# Substitutions in a nanobody against a HigA antidote protein

The target is a bacterial HigA family addiction module antidote protein.

Target sequence: MAFMHDPAHPGEVLAGWIADLNLSVTAFAAHVGISRIMLSRILNGRAAVTADMDLRLSEALGTTPGFWLQMQTQRDLWQARQRAGERPHVERLAA

Starting nanobody, numbered sequentially along the chain: EVQLLESGGGEVQPGGSLRLSCAASGFTLSDYSMSWYRQAPGKQREWVSVITRGGISGYAESVKGRFTISRDNAKNTLYLQMSSLRAEDTAVYYCAKWVYREGPKAYRYWGQGTLVTVKP

Structure prediction before any mutation:
């Protein structure tokens, strides 16, 4: 299997979901109990989905808990690998 | 041009299984998040499952453990394996492609749907 190159940010998937529900960003933010500004940052990939947010989204959308966090983790690892030259090399420890 | 063609629907007894297919053309399926939705008569369309372009799968709680989304990138085809079917799963099932690259809004391209009927 080829290595993953640009995994979806959870905000990208969430934006599609909100549009499918025919809800404004403002209305959805109010429903899940966060500010519109925070939701906008999540949707644009500028804020991470936290565990608390995953659980709120699970209740609102019926997703299984952890779905949003898995996407966030995959994205975070991908981004860290893109910065490999900026991170010092770490030697494998001996047993 | 983008086309999505669902197939595999039919009648089944409670507890039965079906595999739905969504053949995609006009785009590379694995470059996009792909979803299954369903709409029962007289009800709103509801989300069933998604597979992200990164390969993370998600399910509605009502179908978790019974449905499995997958894709075959060589065949450019999305699948929904359904098992332990119930009468409440009766609906027209649609696959959908999500598009995010045209600005801040996402939209979906839909197929025509395939009917699944679970006998009462």
């Amino acid at each position: 299997m080829a290595f993953m190159h640009d995994p979806a940010h959870p905000g990208e998937v969430l934006a599609g979901w909100i549009a499918d529900l025919n809800l404004s960003v403002t209305a959805f933010a109010a429903h899940v109990g966060i500010s519109r500004i925070m939701l906008s940052r999540i949707l644009n990939g500028r804020a991470a989905v936290t565990a608390d947010m995953d659980l709120r989204l699970s209740e609102a959308l019926g997703t299984t808990p952890g779905f949003w966090l898995q996407m966030q983790t995959q994205r975070d690892l991908w981004q860290a690998r893109q910065r490999a030259g900026e991170r010092p090399h770490v030697e494998r420890l001996a047993a | 041009e983008v086309q999505l063609l669902e197939s595999g629907g039919g009648e089944v007894q409670p507890g039965g299984s079906l595999r739905l297919s969504c053949a995609a053309s006009g785009f590379t399926l694995s470059d996009y998040s792909m979803s299954w939705y369903r709409q029962a008569p007289g009800k709103q369309r509801e989300w069933v499952s998604v597979i992200t372009r990164g390969g993370i799968s998600g399910y509605a709680e009502s179908v978790k453990g019974r449905f499995t989304i997958s894709r075959d990138n060589a065949k450019n085809t999305l699948y929904l394996q359904m098992s332990s079917l119930r009468a409440e799963d009766t609906a027209v099932y649609y696959c959908a492609k999500w598009v995010y690259r045209e600005g801040p809004k996402a939209y979906r391209y839909w197929g025509q749907g395939t009917l699944v009927t679970v006998k009462p």

All structures and binding effects described here are computed, not measured.

## The CDR loops around target Glu12 and Gln74

Q: What does Gly54Asp + Tyr100Ile do to the starting nanobody?

A: The pair is predicted to weaken binding greatly, so the start remains the current lead. There, the backbone of binder Gly54 in CDR2 hydrogen-bonds to target Gln74, and binder Tyr100 in CDR3 rests against target Glu12. The variant has no reliable bound model, so contacts cannot show which substitution is responsible.

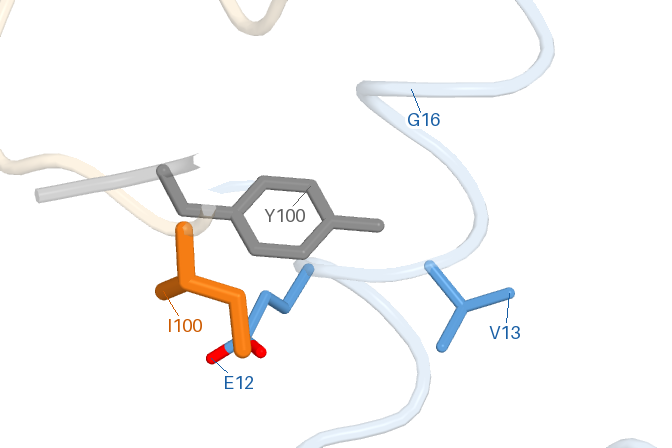
Tyr100Ile overlaid on the starting pose, with the old side chain gray, the new one orange, and target Glu12, Val13 and Gly16 blue. These views use one predicted model apiece and draw its polar contacts as dashes; the text counts only contacts that most of the models share.

Q: How does Ser33His + Ser57Ile compare with the start?

A: It brings a predicted gain and becomes the current lead. In CDR1, Ser33 only grazes target Ala8 and Val13, whereas the larger histidine hydrogen-bonds to target Glu12 and lies against Val13. Binder position 57 just brushes target Phe67 either way, and binder Trp98 loses contact with target Trp17. Histidine's reach and polar ring plausibly help, though its effect is not isolated.

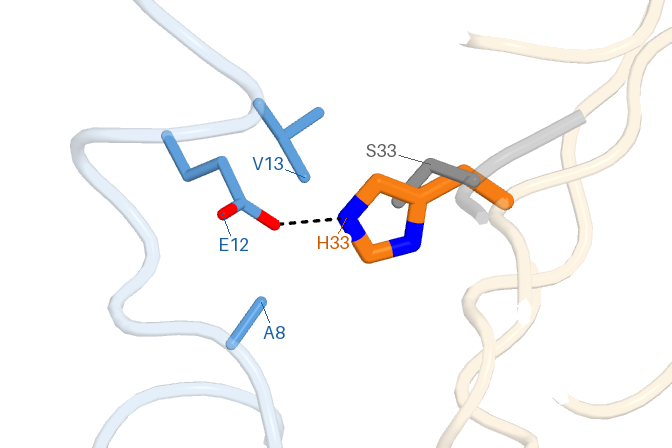
Ser33His beside target Ala8, Glu12 and Val13.

Q: What follows from Arg53Asp + Ile57Tyr?

A: A large predicted loss follows, and the pair is dropped. Binder Arg53 forms a salt bridge with target Glu12, hydrogen-bonds to the target's Asp6 backbone and touches its Ala8, while binder Ile57 makes little contact. The variant cannot be placed with confidence, but aspartate would probably replace attraction to Glu12 with repulsion.

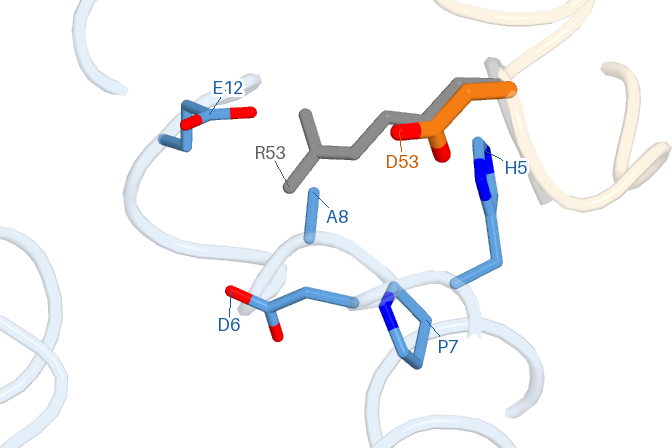
Arg53Asp overlaid on the earlier pose, near target Asp6, Ala8 and Glu12.

Q: How does Ile56Ser + Tyr100Ile fare?

A: It is predicted to weaken binding and is not kept. Binder Ile56 nestles against Phe67, Gln70, Met71 and Gln74 on a target helix. Serine offers only a hydrogen bond to Gln74, probably a poor exchange for that buried surface. Binder position 100 still touches target Glu12.

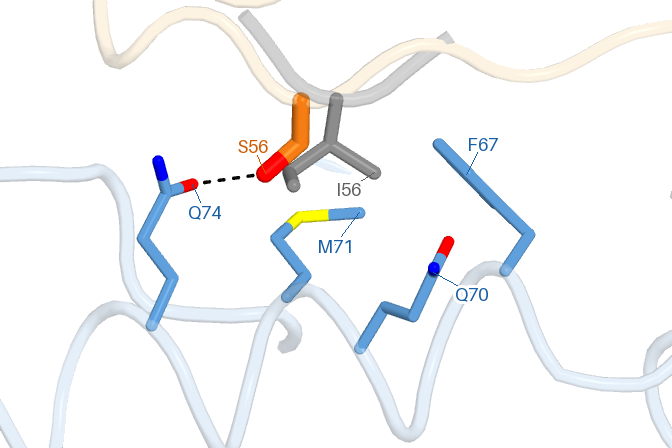
Ile56Ser against target Phe67, Gln70, Met71 and Gln74.

Q: What is the effect of Gly54His + Ile56Leu?

A: Predicted binding falls sharply, leaving the current lead in place. Both substitutions alter binder residues that meet target Gln74, and no dependable complex emerges. Added bulk at position 54 and different branching at 56 may fit the helix poorly together, but the cause is unresolved.

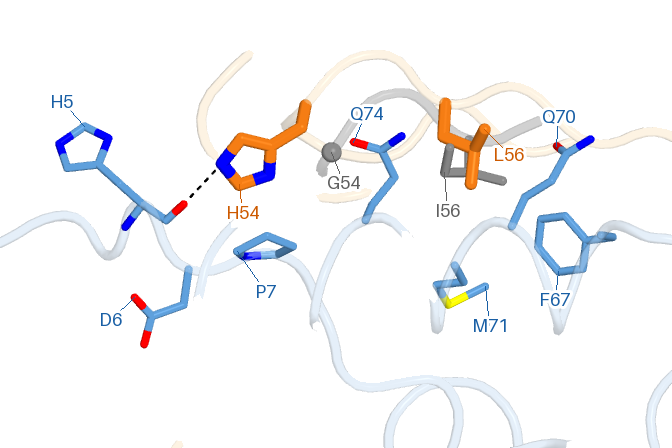
Gly54His + Ile56Leu with target Pro7, Phe67, Met71 and Gln74.

## Contacts with target Asp20, Asp6 and Thr64

Q: What happens with Gly58Lys + Arg108Ala?

A: This variant is set aside with a large predicted loss. Binder Gly58 in CDR2 skims target Phe67, and binder Arg108 in CDR3 forms a salt bridge with target Asp20. Alanine cannot keep that bridge, and lysine may crowd CDR2, although there is no trustworthy bound structure to check.

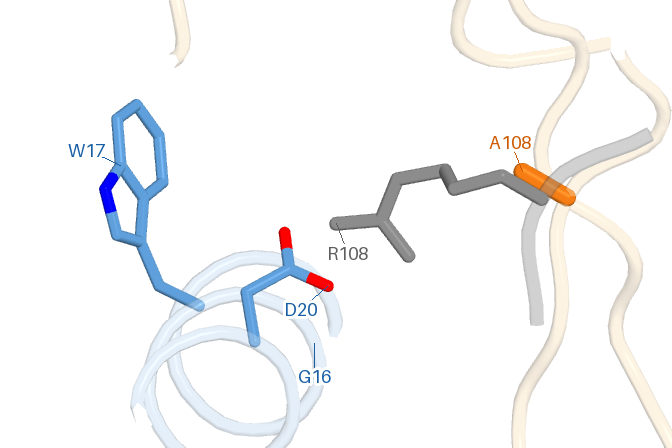
Arg108Ala overlaid on the earlier pose, near target Gly16, Trp17 and Asp20.

Q: How does Arg53Ile + Gly54Lys affect binding?

A: It is predicted to weaken binding severely and is discarded. Isoleucine cannot reproduce the polar contacts of binder Arg53 with target Asp6 and Glu12. A positive charge next door apparently does not compensate, though the variant's placement is too uncertain to say why.

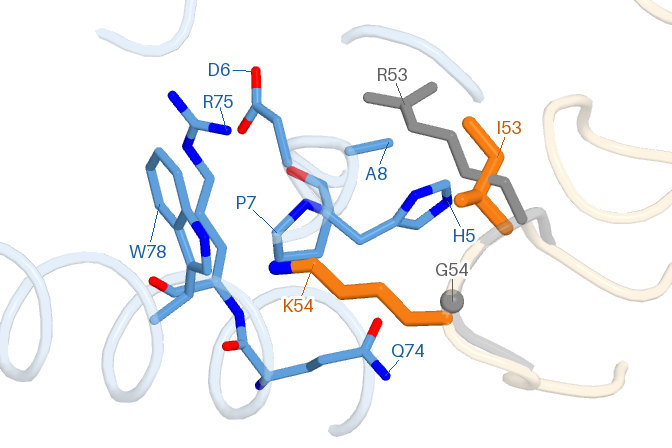
Arg53Ile + Gly54Lys overlaid on the earlier pose, near target Asp6, Ala8, Gln74 and Arg75.

Q: What does Gly58Asp + Tyr100Phe do?

A: The pair is predicted to strengthen binding greatly, and both substitutions join the current lead. Where glycine made little contact, binder Asp58 hydrogen-bonds to the backbone and side chain of target Thr64 and sits against target Phe67. Binder Phe100 touches target Glu12 as tyrosine did.

Elsewhere, binder Lys64 gains a hydrogen bond to target Thr64 and binder Trp98 regains target Trp17, while binder Trp47 and Glu61 release target Thr63 and Gly62, respectively. A short carboxylate anchoring the target loop is the likeliest explanation, although Phe100 may contribute.

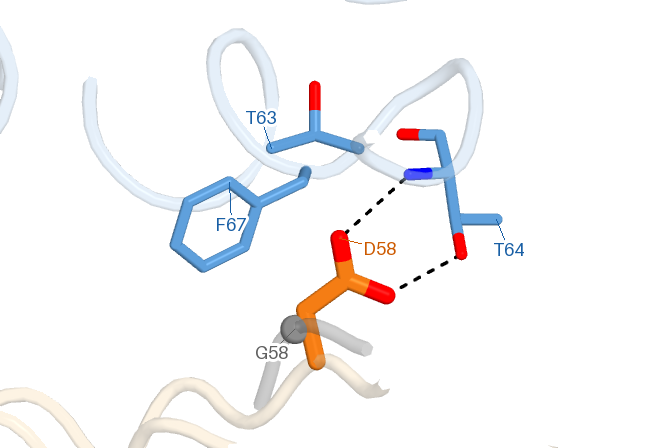
Gly58Asp beside target Thr63, Thr64 and Phe67.

Q: How does Thr52Phe + Asp58Val compare with this lead?

A: The predicted loss is large, so neither substitution stays. Binder Thr52 already fits against target Phe67 and Met71, where a phenyl ring may be too bulky. Valine also lacks the oxygens with which binder Asp58 holds target Thr64. Without a credible bound model, both explanations are tentative.

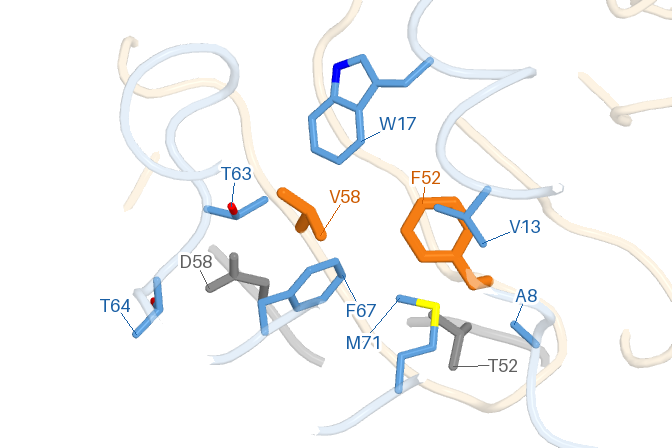
Thr52Phe + Asp58Val with target Thr64, Phe67 and Met71.

## The target's N-terminal loop and neighboring helices

Q: What comes of His33Tyr + Arg53Tyr?

A: Binding is predicted to weaken, and the current lead stands. Binder Tyr33 meets target Val13 and Met71, and binder Tyr53 meets target Pro7. The nanobody shifts, adding CDR3 contacts with target Asp6, Ala8 and Val13. These apparently fail to repay the lost hydrogen bond and salt bridge to target Glu12.

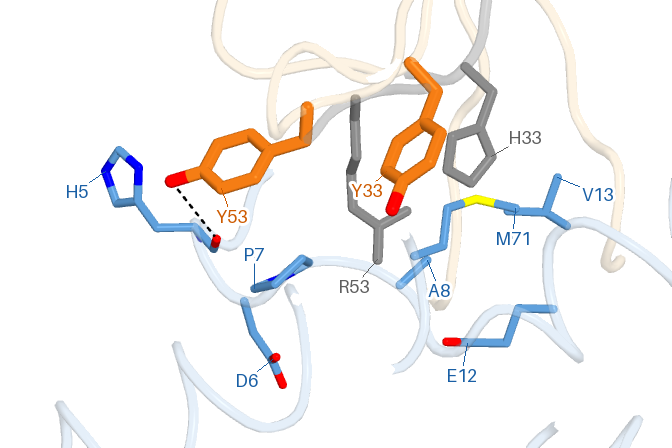
His33Tyr + Arg53Tyr among target Pro7, Glu12, Val13 and Met71.

Q: How does Gly54Asp + Pro104Asp fare?

A: Predicted binding is about the same, and the pair is not adopted. Binder Asp54 exchanges glycine's bond to target Gln74 for contact with target Pro7 and a hydrogen bond to the Ala8 backbone. Binder Ile56 also loses Gln74, and position 104 gives up faint contacts with target Ala15 and Ala19. Gains and losses may cancel. Aspartate therefore seems tolerable at 54 in this setting, despite its earlier result alongside Tyr100Ile.

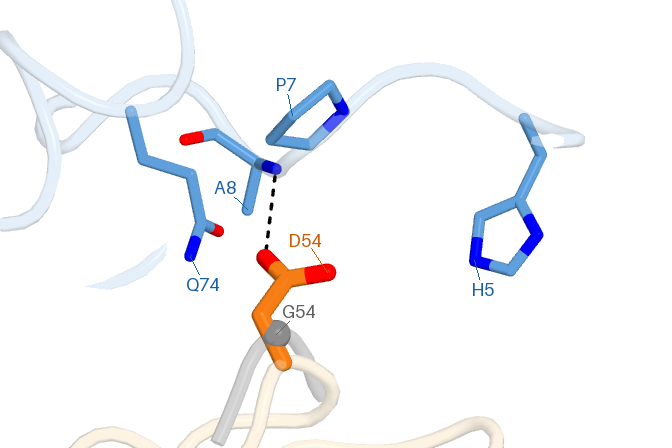
Gly54Asp near target Pro7, Ala8 and Gln74.

Q: What does Phe100Arg + Ala106Val change?

A: There is little predicted difference, so the current lead is retained. Binder Arg100 lies against target Glu12 as phenylalanine did, without forming a salt bridge. Binder position 106 stays at the fringe, near target Gly16. An opposite charge nearby does not guarantee a benefit.

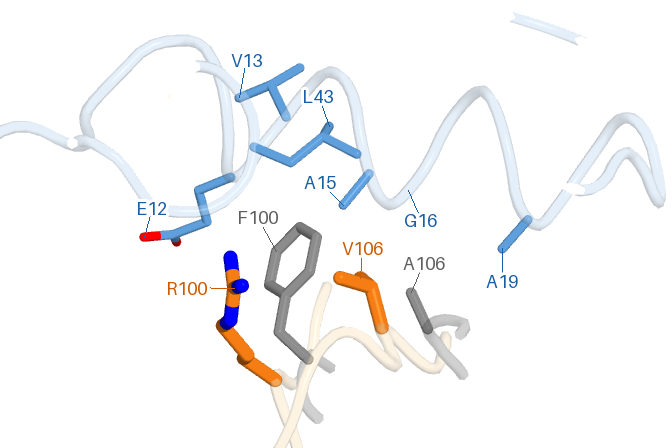
Phe100Arg + Ala106Val with target Glu12, Gly16 and Ala19.

Q: What is the outcome of His33Leu + Ile57Thr?

A: It is a predicted loss, and both are dropped. Binder Leu33 keeps contact with target Val13 but cannot hydrogen-bond to Glu12. Binder Arg53 also lets go of target Asp6, Ala8 and Glu12, although binder Phe100 picks up Val13. Contact at position 57 remains marginal, which suggests that losing histidine matters more.

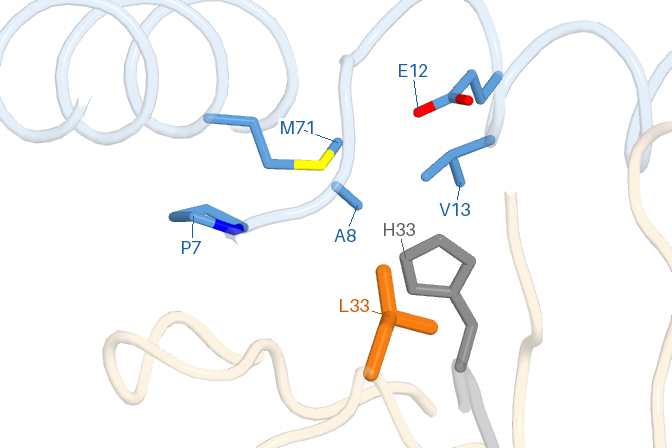
His33Leu beside target Ala8, Glu12, Val13 and Met71.

Q: And His33Leu + Pro104Arg?

A: This pair is also predicted to weaken binding and is not kept. Leucine again forfeits the bond to target Glu12, and binder Arg104 finds no lasting partner. As the nanobody shifts, its Arg53 leaves target Ala8 and Glu12 for the His5 backbone, and its Thr52 leaves target Phe67. Extra packing by binder Phe100 seems insufficient to compensate.

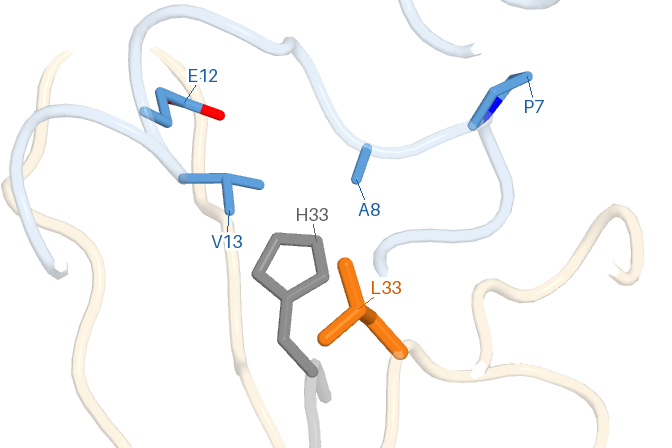
His33Leu near target Pro7, Ala8, Glu12 and Val13.

Q: How does Ile56Arg + Pro104Leu perform?

A: A predicted loss leaves the current lead unchanged. Binder Arg56 keeps target Phe67 and hydrogen-bonds to Gln70, but lacks isoleucine's contacts with Met71 and Gln74. New packing of binder Leu104 against target Ala15 and Leu43 does not rescue the variant. Together with the serine variant, this suggests that position 56 suits a compact hydrophobic side chain.

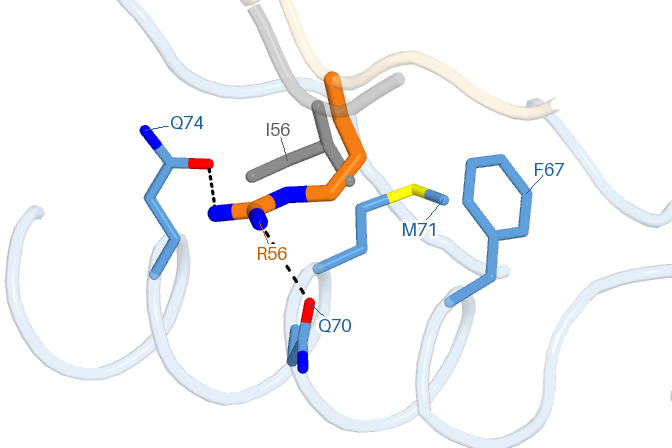
Ile56Arg against target Phe67, Gln70, Met71 and Gln74.

Q: What results from His33Leu + Glu102Arg?

A: It is predicted to weaken binding and is set aside. Binder position 102 makes no lasting target contact in either form, while Leu33 keeps target Val13 and loses the bond to Glu12. Binder Arg53 holds its contacts this time, which points to the missing histidine as the common cost in the Leu33 variants.

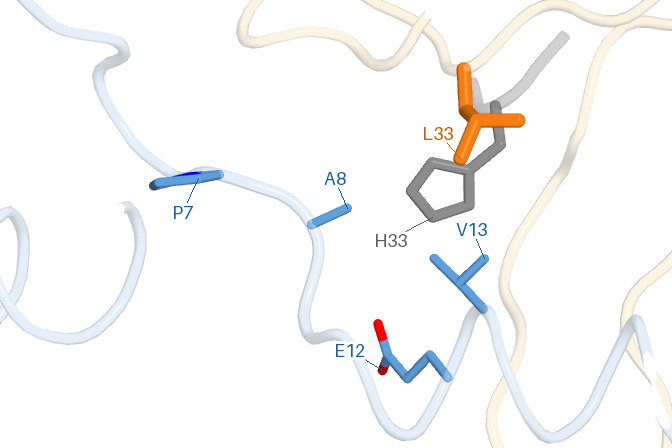
His33Leu with target Pro7, Ala8, Glu12 and Val13.

## The whole interface

The best design overall carries Ser33His + Ser57Ile + Gly58Asp + Tyr100Phe. It is predicted to bind far more strongly than the start, and its interface is modelled with moderate confidence.

Final sequence: EVQLLESGGGEVQPGGSLRLSCAASGFTLSDYHMSWYRQAPGKQREWVSVITRGGIIDYAESVKGRFTISRDNAKNTLYLQMSSLRAEDTAVYYCAKWVFREGPKAYRYWGQGTLVTVKP

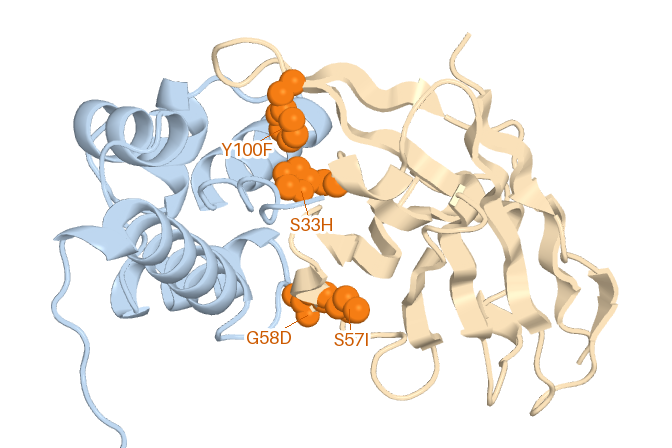
The final complex, with the target pale blue, the binder pale orange and side chains that differ from the start as orange spheres.

The predictions favor a binder with well-placed polar anchors: histidine at 33 and arginine at 53 for target Glu12, aspartate at 58 for target Thr64, and arginine at 108 for target Asp20. They also favor compact packing by binder Thr52 and Ile56 against target Phe67 and Met71. In the model, binder Trp47, Val50 and Trp98 gather around target Trp17, and binder Tyr37 hydrogen-bonds to Asp20, though these positions are untested.

Binder position 100 appears to accept phenylalanine or arginine, and positions 57, 102, 104 and 106 make little or no contact in this design. Glycine is the cautious choice at 54, with aspartate tolerated in one setting. Because the substitutions come in pairs, these preferences are inferences. On that basis, the predictions favor avoiding added bulk at 52, polar replacements at 56, and any exchange of a polar anchor for hydrophobic contact alone.